# Design review: a minibinder for an Acb2/Tad1 hairpin domain-containing protein

The target is an Acb2/Tad1 hairpin domain-containing protein.

Target sequence: MSTFASSVSTKDIDHRFDFHPATTIEKRNDHASIRETLKHVAHFIDANVPPGREKSLAITHLEEAMFWGNAAIARNQESQ

Starting binder: SGEEILAFLEDFLENAKNIVFVAMFFVGASAFKGAAEESGDKKLAKKIKKLKKRMKKKLDANEHKLPLEMQEQVKRLS

The predicted pose of the binder on its target:
Amino acid sequence: MSTFASSVSTKDIDHRFDFHPATTIEKRNDHASIRETLKHVAHFIDANVPPGREKSLAITHLEEAMFWGNAAIARNQESQ
Amino acid sequence: SGEEILAFLEDFLENAKNIVFVAMFFVGASAFKGAAEESGDKKLAKKIKKLKKRMKKKLDANEHKLPLEMQEQVKRLS
Repeated sequence: MSTFASSVSTKDIDHRFDFHPATTIEKRNDHASIRETLKHVAHFIDANVPPGREKSLAITHLEEAMFWGNAAIARNQESQ
Repeated sequence: SGEEILAFLEDFLENAKNIVFVAMFFVGASAFKGAAEESGDKKLAKKIKKLKKRMKKKLDANEHKLPLEMQEQVKRLS
């Protein structure tokens, strides 16, 4: 059973992907499952990829996808 | 587990109605595939690759519904 996850890295991922009051996607209800799914992917990366630049970038890109997706949804909602 | 995440993403894609969400998960699937490759799990990576192709097909069919910055990210990760 090989895992690179630790209590520190687990808490960091939870913080980065947990609900933030300013996120527009959370205002639309039911977007918690999307955030939770991306968080699960982040934990998989954390457990299965050795420490390094590529691991950090992968998790950051995942977080960025969540944020720009939320921004795009907010813009579409304002147009409607 | 990786297989549980894969099943979750496959179920999402089957029921997906919002193309922005599909694009968000396409980025997620790309990172997931990379992690599976790093772990040496070639079988899982191959399954994720197939899932990414299905996502890409849906994204291409609905490209006009995506903001340009999202279209560019999908292209870079394809």

All structures and binding effects here are predictions from modelled interfaces, not measurements.

## 1. Phe12→Ile

If we introduce Phe12→Ile in binder helix 1, we see looser predicted binding. An aromatic ring gives way to a smaller, branched side chain, but neither design can be placed reliably on the target, so contacts cannot explain the result. The starting binder remains the parent, the design on which the next mutant is built.

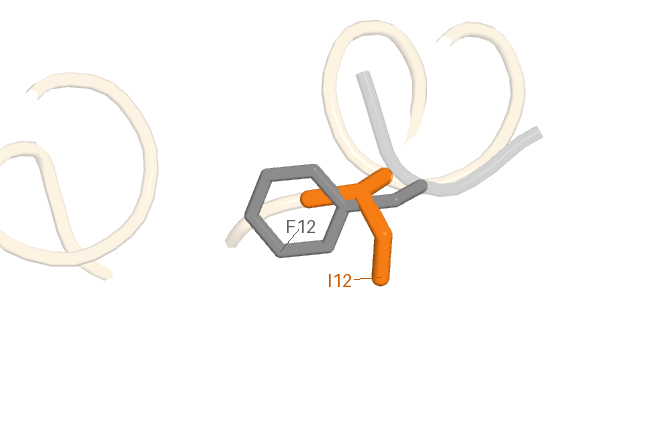
Phe12→Ile, with the old side chain gray and the new one orange; target residues, otherwise blue, are too distant to be drawn. Throughout, dashed lines are the polar contacts of just the one model drawn; the text goes by what most predictions agree on, which may be fewer bonds.

## 2. Phe8→Gln and Glu38→Ile

With Phe8→Gln and Glu38→Ile installed, the design is predicted to be a superior binder, and it takes up a well-defined position. Gln8 in helix 1 hydrogen-bonds to target His40, while Ile38 in helix 2 rests against Val49 in a target loop. Both pairings make chemical sense, polar with polar and aliphatic with aliphatic, though this mutant cannot separate their effects. Both mutations carry forward.

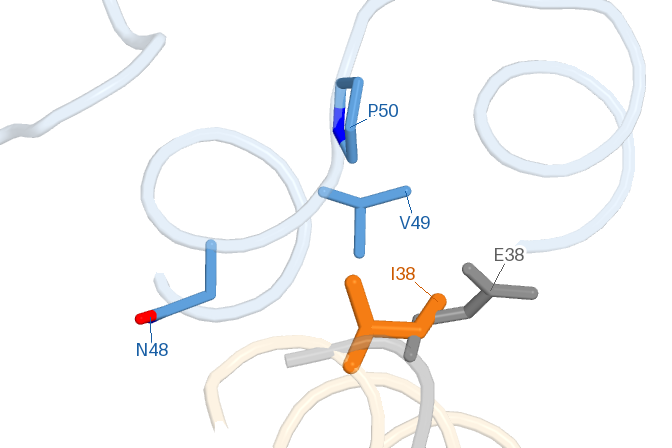
Glu38→Ile beside target Asn48, Val49 and Pro50.

## 3. Ala31→Ser and Ala35→Gly

Against the parent, the Ala31→Ser, Ala35→Gly mutant loses heavily on predicted affinity. In the parent's helix 2, Ala31 touches target Leu62, and Ala35 meets target Phe44 and Ile45. The mutant has no reliable placement. Serine brings a hydroxyl to a nonpolar surface, while glycine removes a methyl group and tends to loosen helices; either could be responsible.

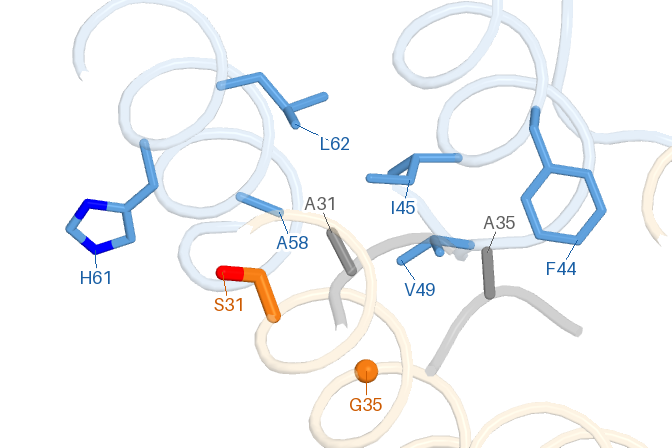
Ala31→Ser and Ala35→Gly near target Phe44, Ile45 and Leu62.

## 4. Phe32→Ile and Gln73→Lys

Introducing Phe32→Ile and Gln73→Lys gives looser predicted binding. In helix 2, Ile32 keeps the contact with target Phe44 and adds Val41. In helix 4, where Gln73 has no lasting partner, Lys73 hydrogen-bonds to target His61, forms a salt bridge with Glu64 and lies against Trp68, which binder Met70 also reaches. These gains do not explain the decline. Losing an aromatic pairing with Phe44 may matter, but neither mutation is isolated.

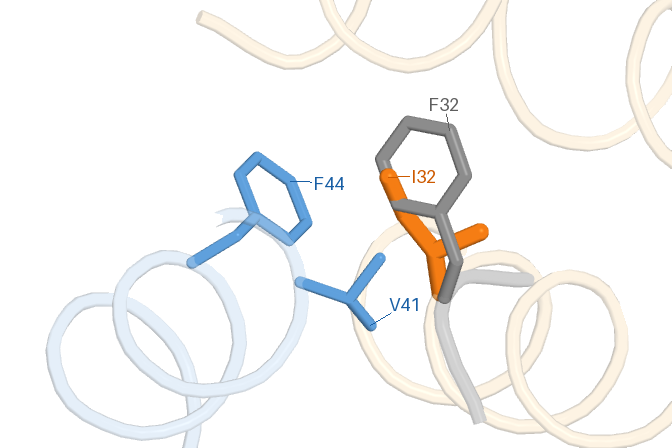
Phe32→Ile beside target Val41 and Phe44.

## 5. Ile5→Trp and Asn18→Tyr

With Ile5→Trp and Asn18→Tyr installed, the design is expected to be a far inferior binder. The parent's Ile5, in helix 1, nestles against target His40, Val41 and Phe44, while its loop residue Asn18 only grazes target Asn76. The mutant no longer docks convincingly. Crowding by the large indole is plausible, although the tyrosine may contribute.

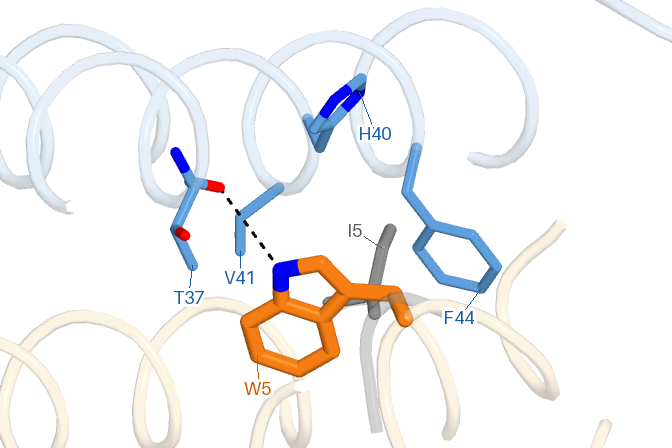
Ile5→Trp among target Thr37, His40, Val41 and Phe44.

## 6. Ala23→Trp

Against the parent, the Ala23→Trp mutant roughly ties on predicted affinity. Ala23 in helix 2 makes no consistent contact, whereas tryptophan reaches target Ala65 and Trp68, and binder Met70 also meets Trp68. The added nonpolar contact brings no clear benefit in this background, so the parent is unchanged.

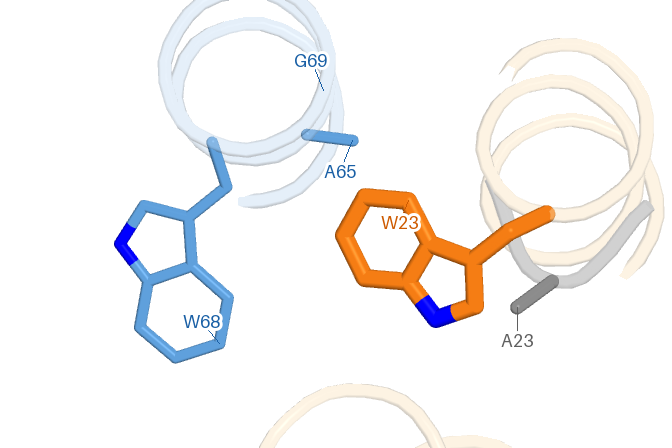
Ala23→Trp beside target Ala65, Trp68 and Gly69.

## 7. Phe25→Ile

If we introduce Phe25→Ile in helix 2, we see tighter predicted binding. Phe25 lies against target Ile34, Thr37 and Leu38, and Ile25 maintains none of those contacts, but binder Phe32 gains target Val41. The bulky ring at 25 may have kept the rest of the helix from settling. Ile25 carries forward.

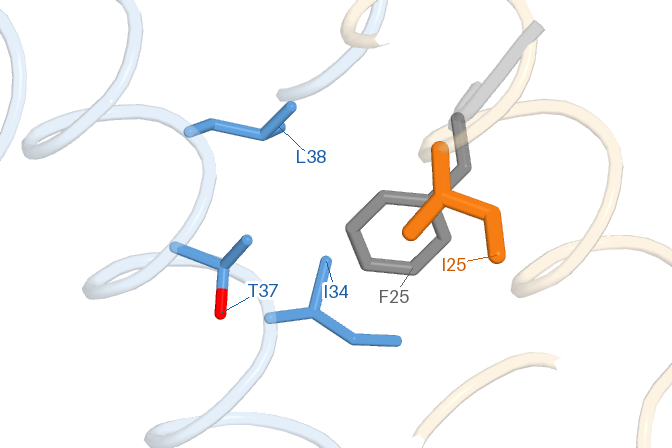
Phe25→Ile near target Ile34, Thr37 and Leu38.

## 8. Gln8→His and Ser39→Arg

With Gln8→His and Ser39→Arg installed, the design is modelled as a roughly equivalent binder. His8 gives up the hydrogen bond to target His40 and merely brushes Thr37. Arg39 in helix 2 keeps serine's contact with target Asn48 and extends to Phe44, while binder Phe21 picks up target His31. Gains and losses may cancel, and neither mutation is kept.

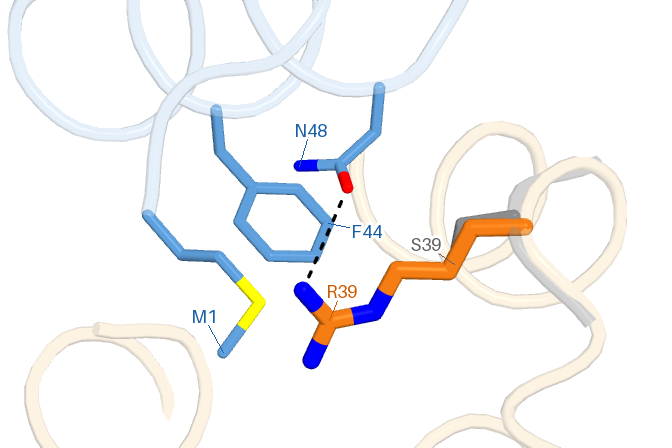
Ser39→Arg with target Met1, Phe44 and Asn48.

## 9. Asn18→Leu and Ala31→Arg

The Asn18→Leu, Ala31→Arg mutant loses to the parent by a wide margin on predicted affinity, and its placement becomes uncertain. The parent's Asn18 only skims target Ile73, but its Ala31 sits directly against target Leu62. A long, charged arginine probably fits that nonpolar spot poorly, though the loop mutation cannot be excluded as a cause.

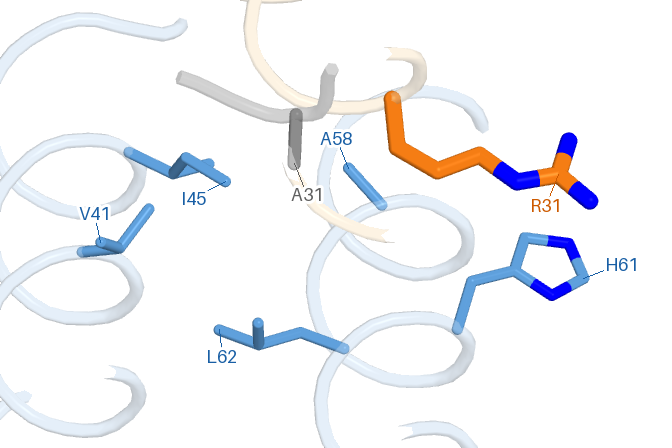
Ala31→Arg among target Val41, Ile45, His61 and Leu62.

## 10. Ile5→Gln

Introducing Ile5→Gln gives much looser predicted binding. Isoleucine covers target His40, Val41 and Phe44; with glutamine, no dependable bound arrangement emerges. This single mutation suggests that the patch needs a hydrophobic partner, since a polar amide is costly to bury without hydrogen bonds.

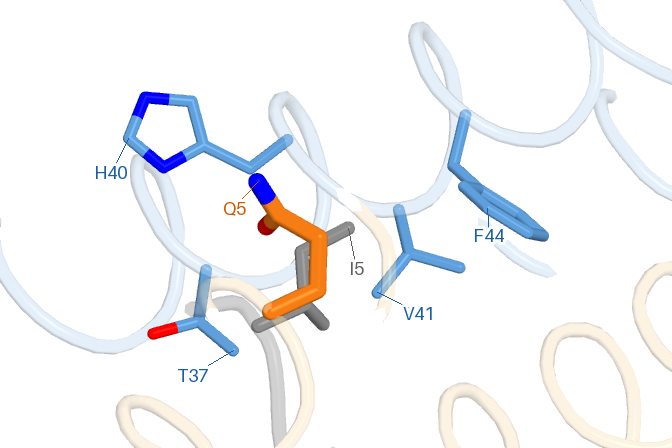
Ile5→Gln among target Thr37, His40, Val41 and Phe44.

## 11. Ile5→Leu

With Ile5→Leu installed, the design is predicted to bind about as well as the parent. Leucine preserves the contacts with target His40, Val41 and Phe44. Elsewhere, binder Gln8 gains a hydrogen bond to target Thr37 and binder Ile25 meets target Ile34, while binder Phe32 loses Val41. A similarly sized aliphatic residue appears sufficient here. The parent keeps Ile5.

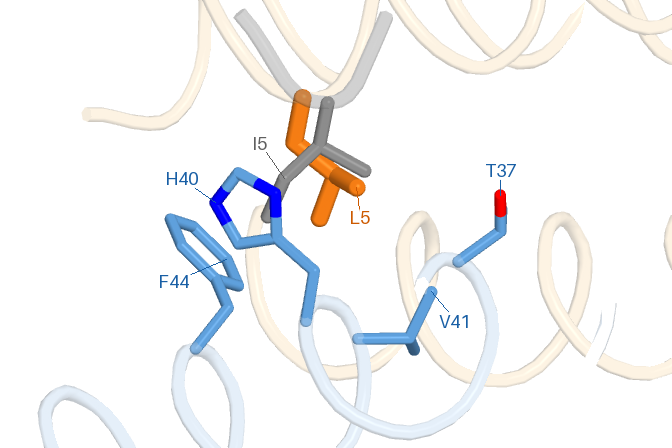
Ile5→Leu among target Thr37, His40, Val41 and Phe44.

## 12. Phe32→Tyr

Against the parent, the Phe32→Tyr mutant loses on predicted affinity. The ring still meets target Phe44 but no longer Val41, and binder Leu44 in helix 3 loses touch with target Phe44. Making room for the hydroxyl may shift the packing unfavorably in this background.

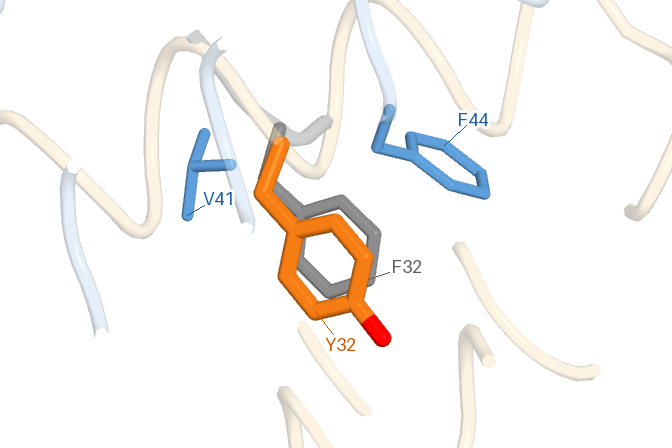
Phe32→Tyr beside target Val41 and Phe44.

## 13. Phe12→Tyr

If we introduce Phe12→Tyr, predicted binding holds about steady. The ring stays against target Ser33 and Ile34, and tyrosine adds hydrogen bonds to both backbones and to the Ser33 side chain. These may only repay the cost of taking the hydroxyl out of water. Phe12 stays.

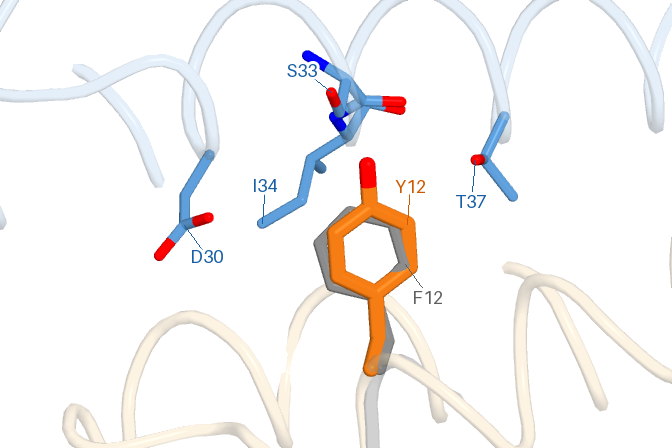
Phe12→Tyr with target Asp30, Ser33, Ile34 and Thr37.

## 14. Ile25→Ala and Phe32→Tyr

With Ile25→Ala and Phe32→Tyr installed, the design is expected to be a superior binder. Ala25 only grazes target Ile34, yet Tyr32 now reaches both target Val41 and Phe44. Binder Gln8, Phe21 and Val27 gain contacts with target Thr37, His31 and His61, respectively, although binder Leu44 loses target Phe44.

Because Tyr32 alone is unfavorable in this same parent, Ala25 accounts for the turnaround, perhaps by letting the helices seat more closely. Whether tyrosine beats phenylalanine alongside Ala25 is untested. Both mutations carry forward.

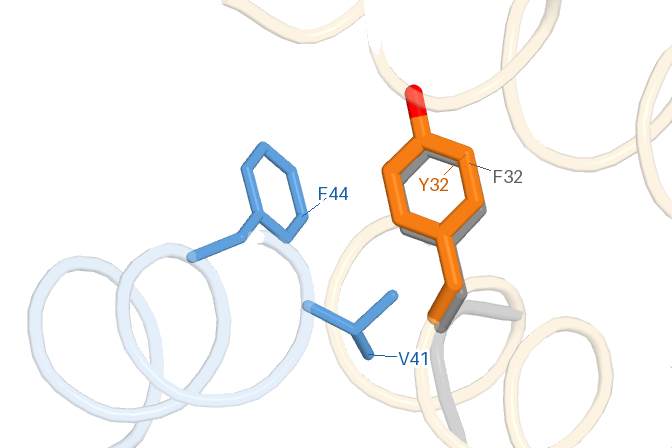
Phe32→Tyr with target Val41 and Phe44.

## 15. Ala23→Trp

Against the new parent, the Ala23→Trp mutant wins on predicted affinity. Tryptophan again reaches target Ala65 and Trp68, which alanine does not. Binder Leu44 regains target Phe44 and binder Met70 meets target Ala72, while binder Met24, Val27 and Glu69 lose target Ala65, Leu62 and Trp68, respectively. The same mutation is neutral in mutant 6, so the intervening changes at 25 and 32 may position the indole more usefully. Trp23 carries forward.

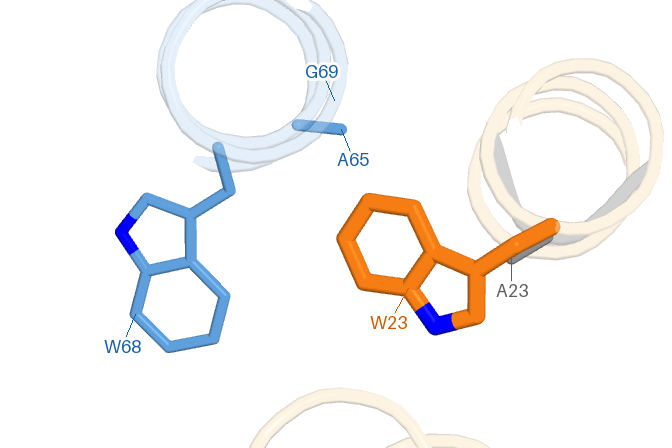
Ala23→Trp with target Ala65, Trp68 and Gly69.

## 16. Ala35→Trp and Gln73→Pro

Introducing Ala35→Trp and Gln73→Pro gives much looser predicted binding and no trustworthy placement. The parent's Ala35 fits against target Phe44 and Ile45, probably leaving little room for an indole. Its Gln73 hardly reaches target His61, but proline could disrupt helix 4. The two effects cannot be separated.

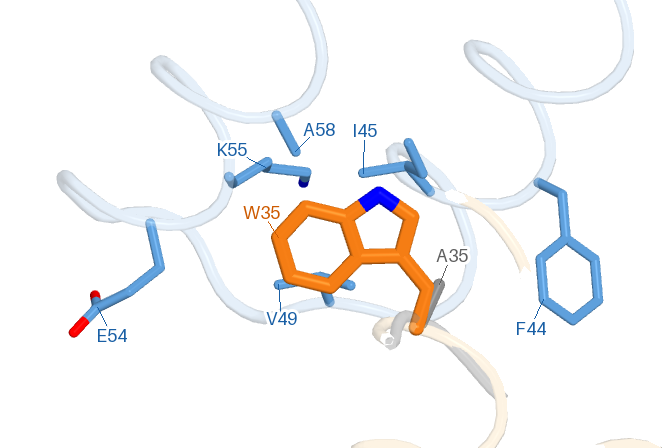
Ala35→Trp, laid onto the parent's pose, near target Phe44, Ile45, Val49 and Ala58.

## 17. Met24→Ile

With Met24→Ile installed in helix 2, the design is predicted to be a far inferior binder. Both side chains contact target Ile34 and Gly69, but isoleucine trades target Met66 for Leu38, and binder Phe12 loses target Thr37. Hydrophobicity alone seems insufficient: methionine's long, flexible chain probably fits where a shorter, branched one cannot.

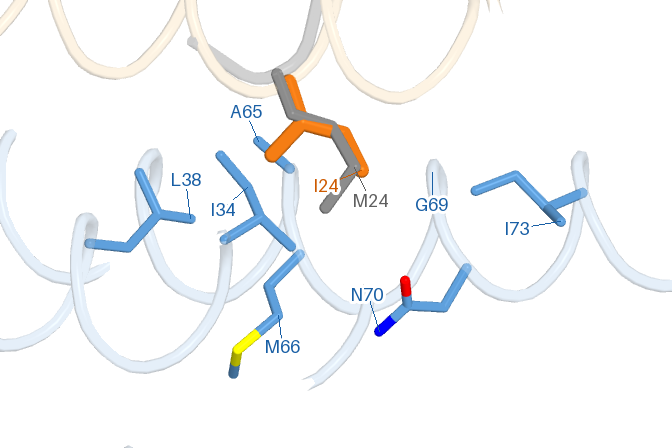
Met24→Ile among target Ile34, Leu38, Met66 and Gly69.

## 18. Ile38→Gly

Against the parent, the Ile38→Gly mutant loses heavily on predicted affinity. The contact with target Val49 disappears, and binder Met70 loses target Ala72, though binder Glu69 regains target Trp68. Both the missing hydrophobic side chain and glycine's weak helix preference may contribute.

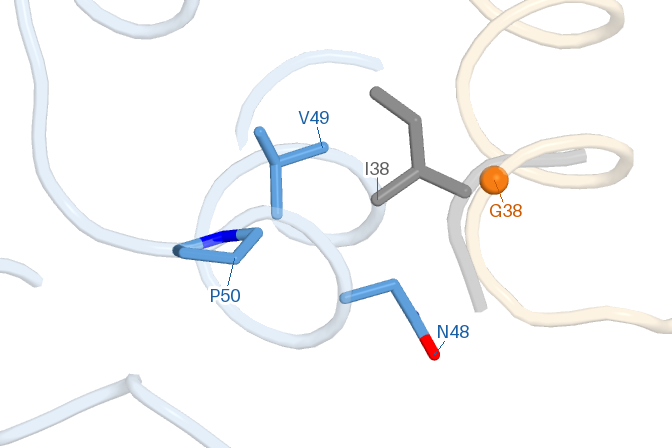
Ile38→Gly beside target Asn48, Val49 and Pro50.

## 19. Phe12→Tyr

If we introduce Phe12→Tyr into this parent, we see looser predicted binding. Phe12 now spans target Asp30, Ser33, Ile34 and Thr37. Tyrosine loses Asp30 and Thr37, reaches target Arg28, and hydrogen-bonds to the target backbone at Ala32 and Ile34. Binder Phe21 also loses target Asp30 and His31, and binder Tyr32 loses target Val41. The hydroxyl tolerated in mutant 13 seems to disturb the broader packing here, and Phe12 stays.

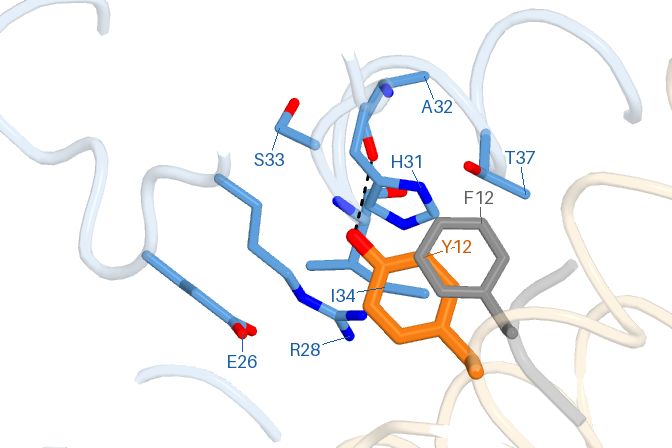
Phe12→Tyr near target Arg28, Ala32, Ser33 and Ile34.

## The best design and what the target favors

The best design is mutant 15: SGEEILAQLEDFLENAKNIVFVWMAFVGASAYKGAAEISGDKKLAKKIKKLKKRMKKKLDANEHKLPLEMQEQVKRLS

It carries Phe8→Gln, Ala23→Trp, Phe25→Ala, Phe32→Tyr and Glu38→Ile relative to the start, and is predicted to bind far better, with a confidently modelled interface.

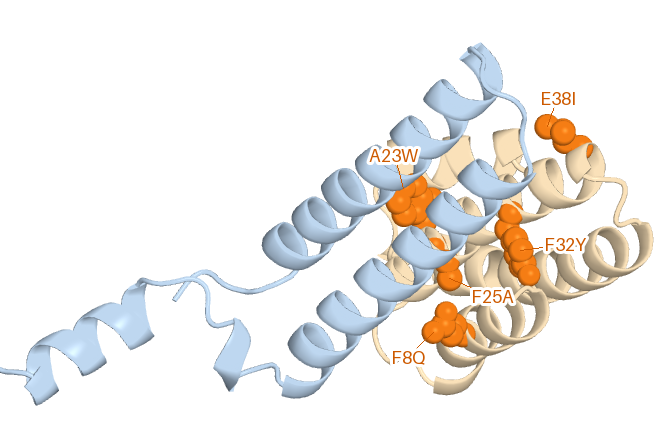
The whole final complex, with the target pale blue, the binder pale orange and side chains that differ from the start as orange spheres.

The predictions favor a largely hydrophobic face on binder helices 1 and 2, supported by binder Leu44 and Met70. On helix 1, they favor isoleucine or leucine at 5 against target His40, Val41 and Phe44, and phenylalanine at 12 over target Ser33 and Ile34. Gln8 supplies a hydrogen bond to target His40, though its separate value is unknown.

On helix 2, they favor flexible Met24 reaching target Met66, aliphatic Ile38 on target Val49 and, probably, an aromatic ring at 32 spanning target Val41 and Phe44. Position 25 does best when small, and with Ala25 and Tyr32 present, Trp23 helps by reaching target Ala65 and Trp68. Alanine is the safest choice at 31 and 35, although that evidence comes from double mutants.

The predictions argue against a polar residue at 5, isoleucine at 24, glycine at 38 and bulk at 25, and probably bulk at 31 and 35. They favor close nonpolar fit over extra hydrogen bonds that unsettle it.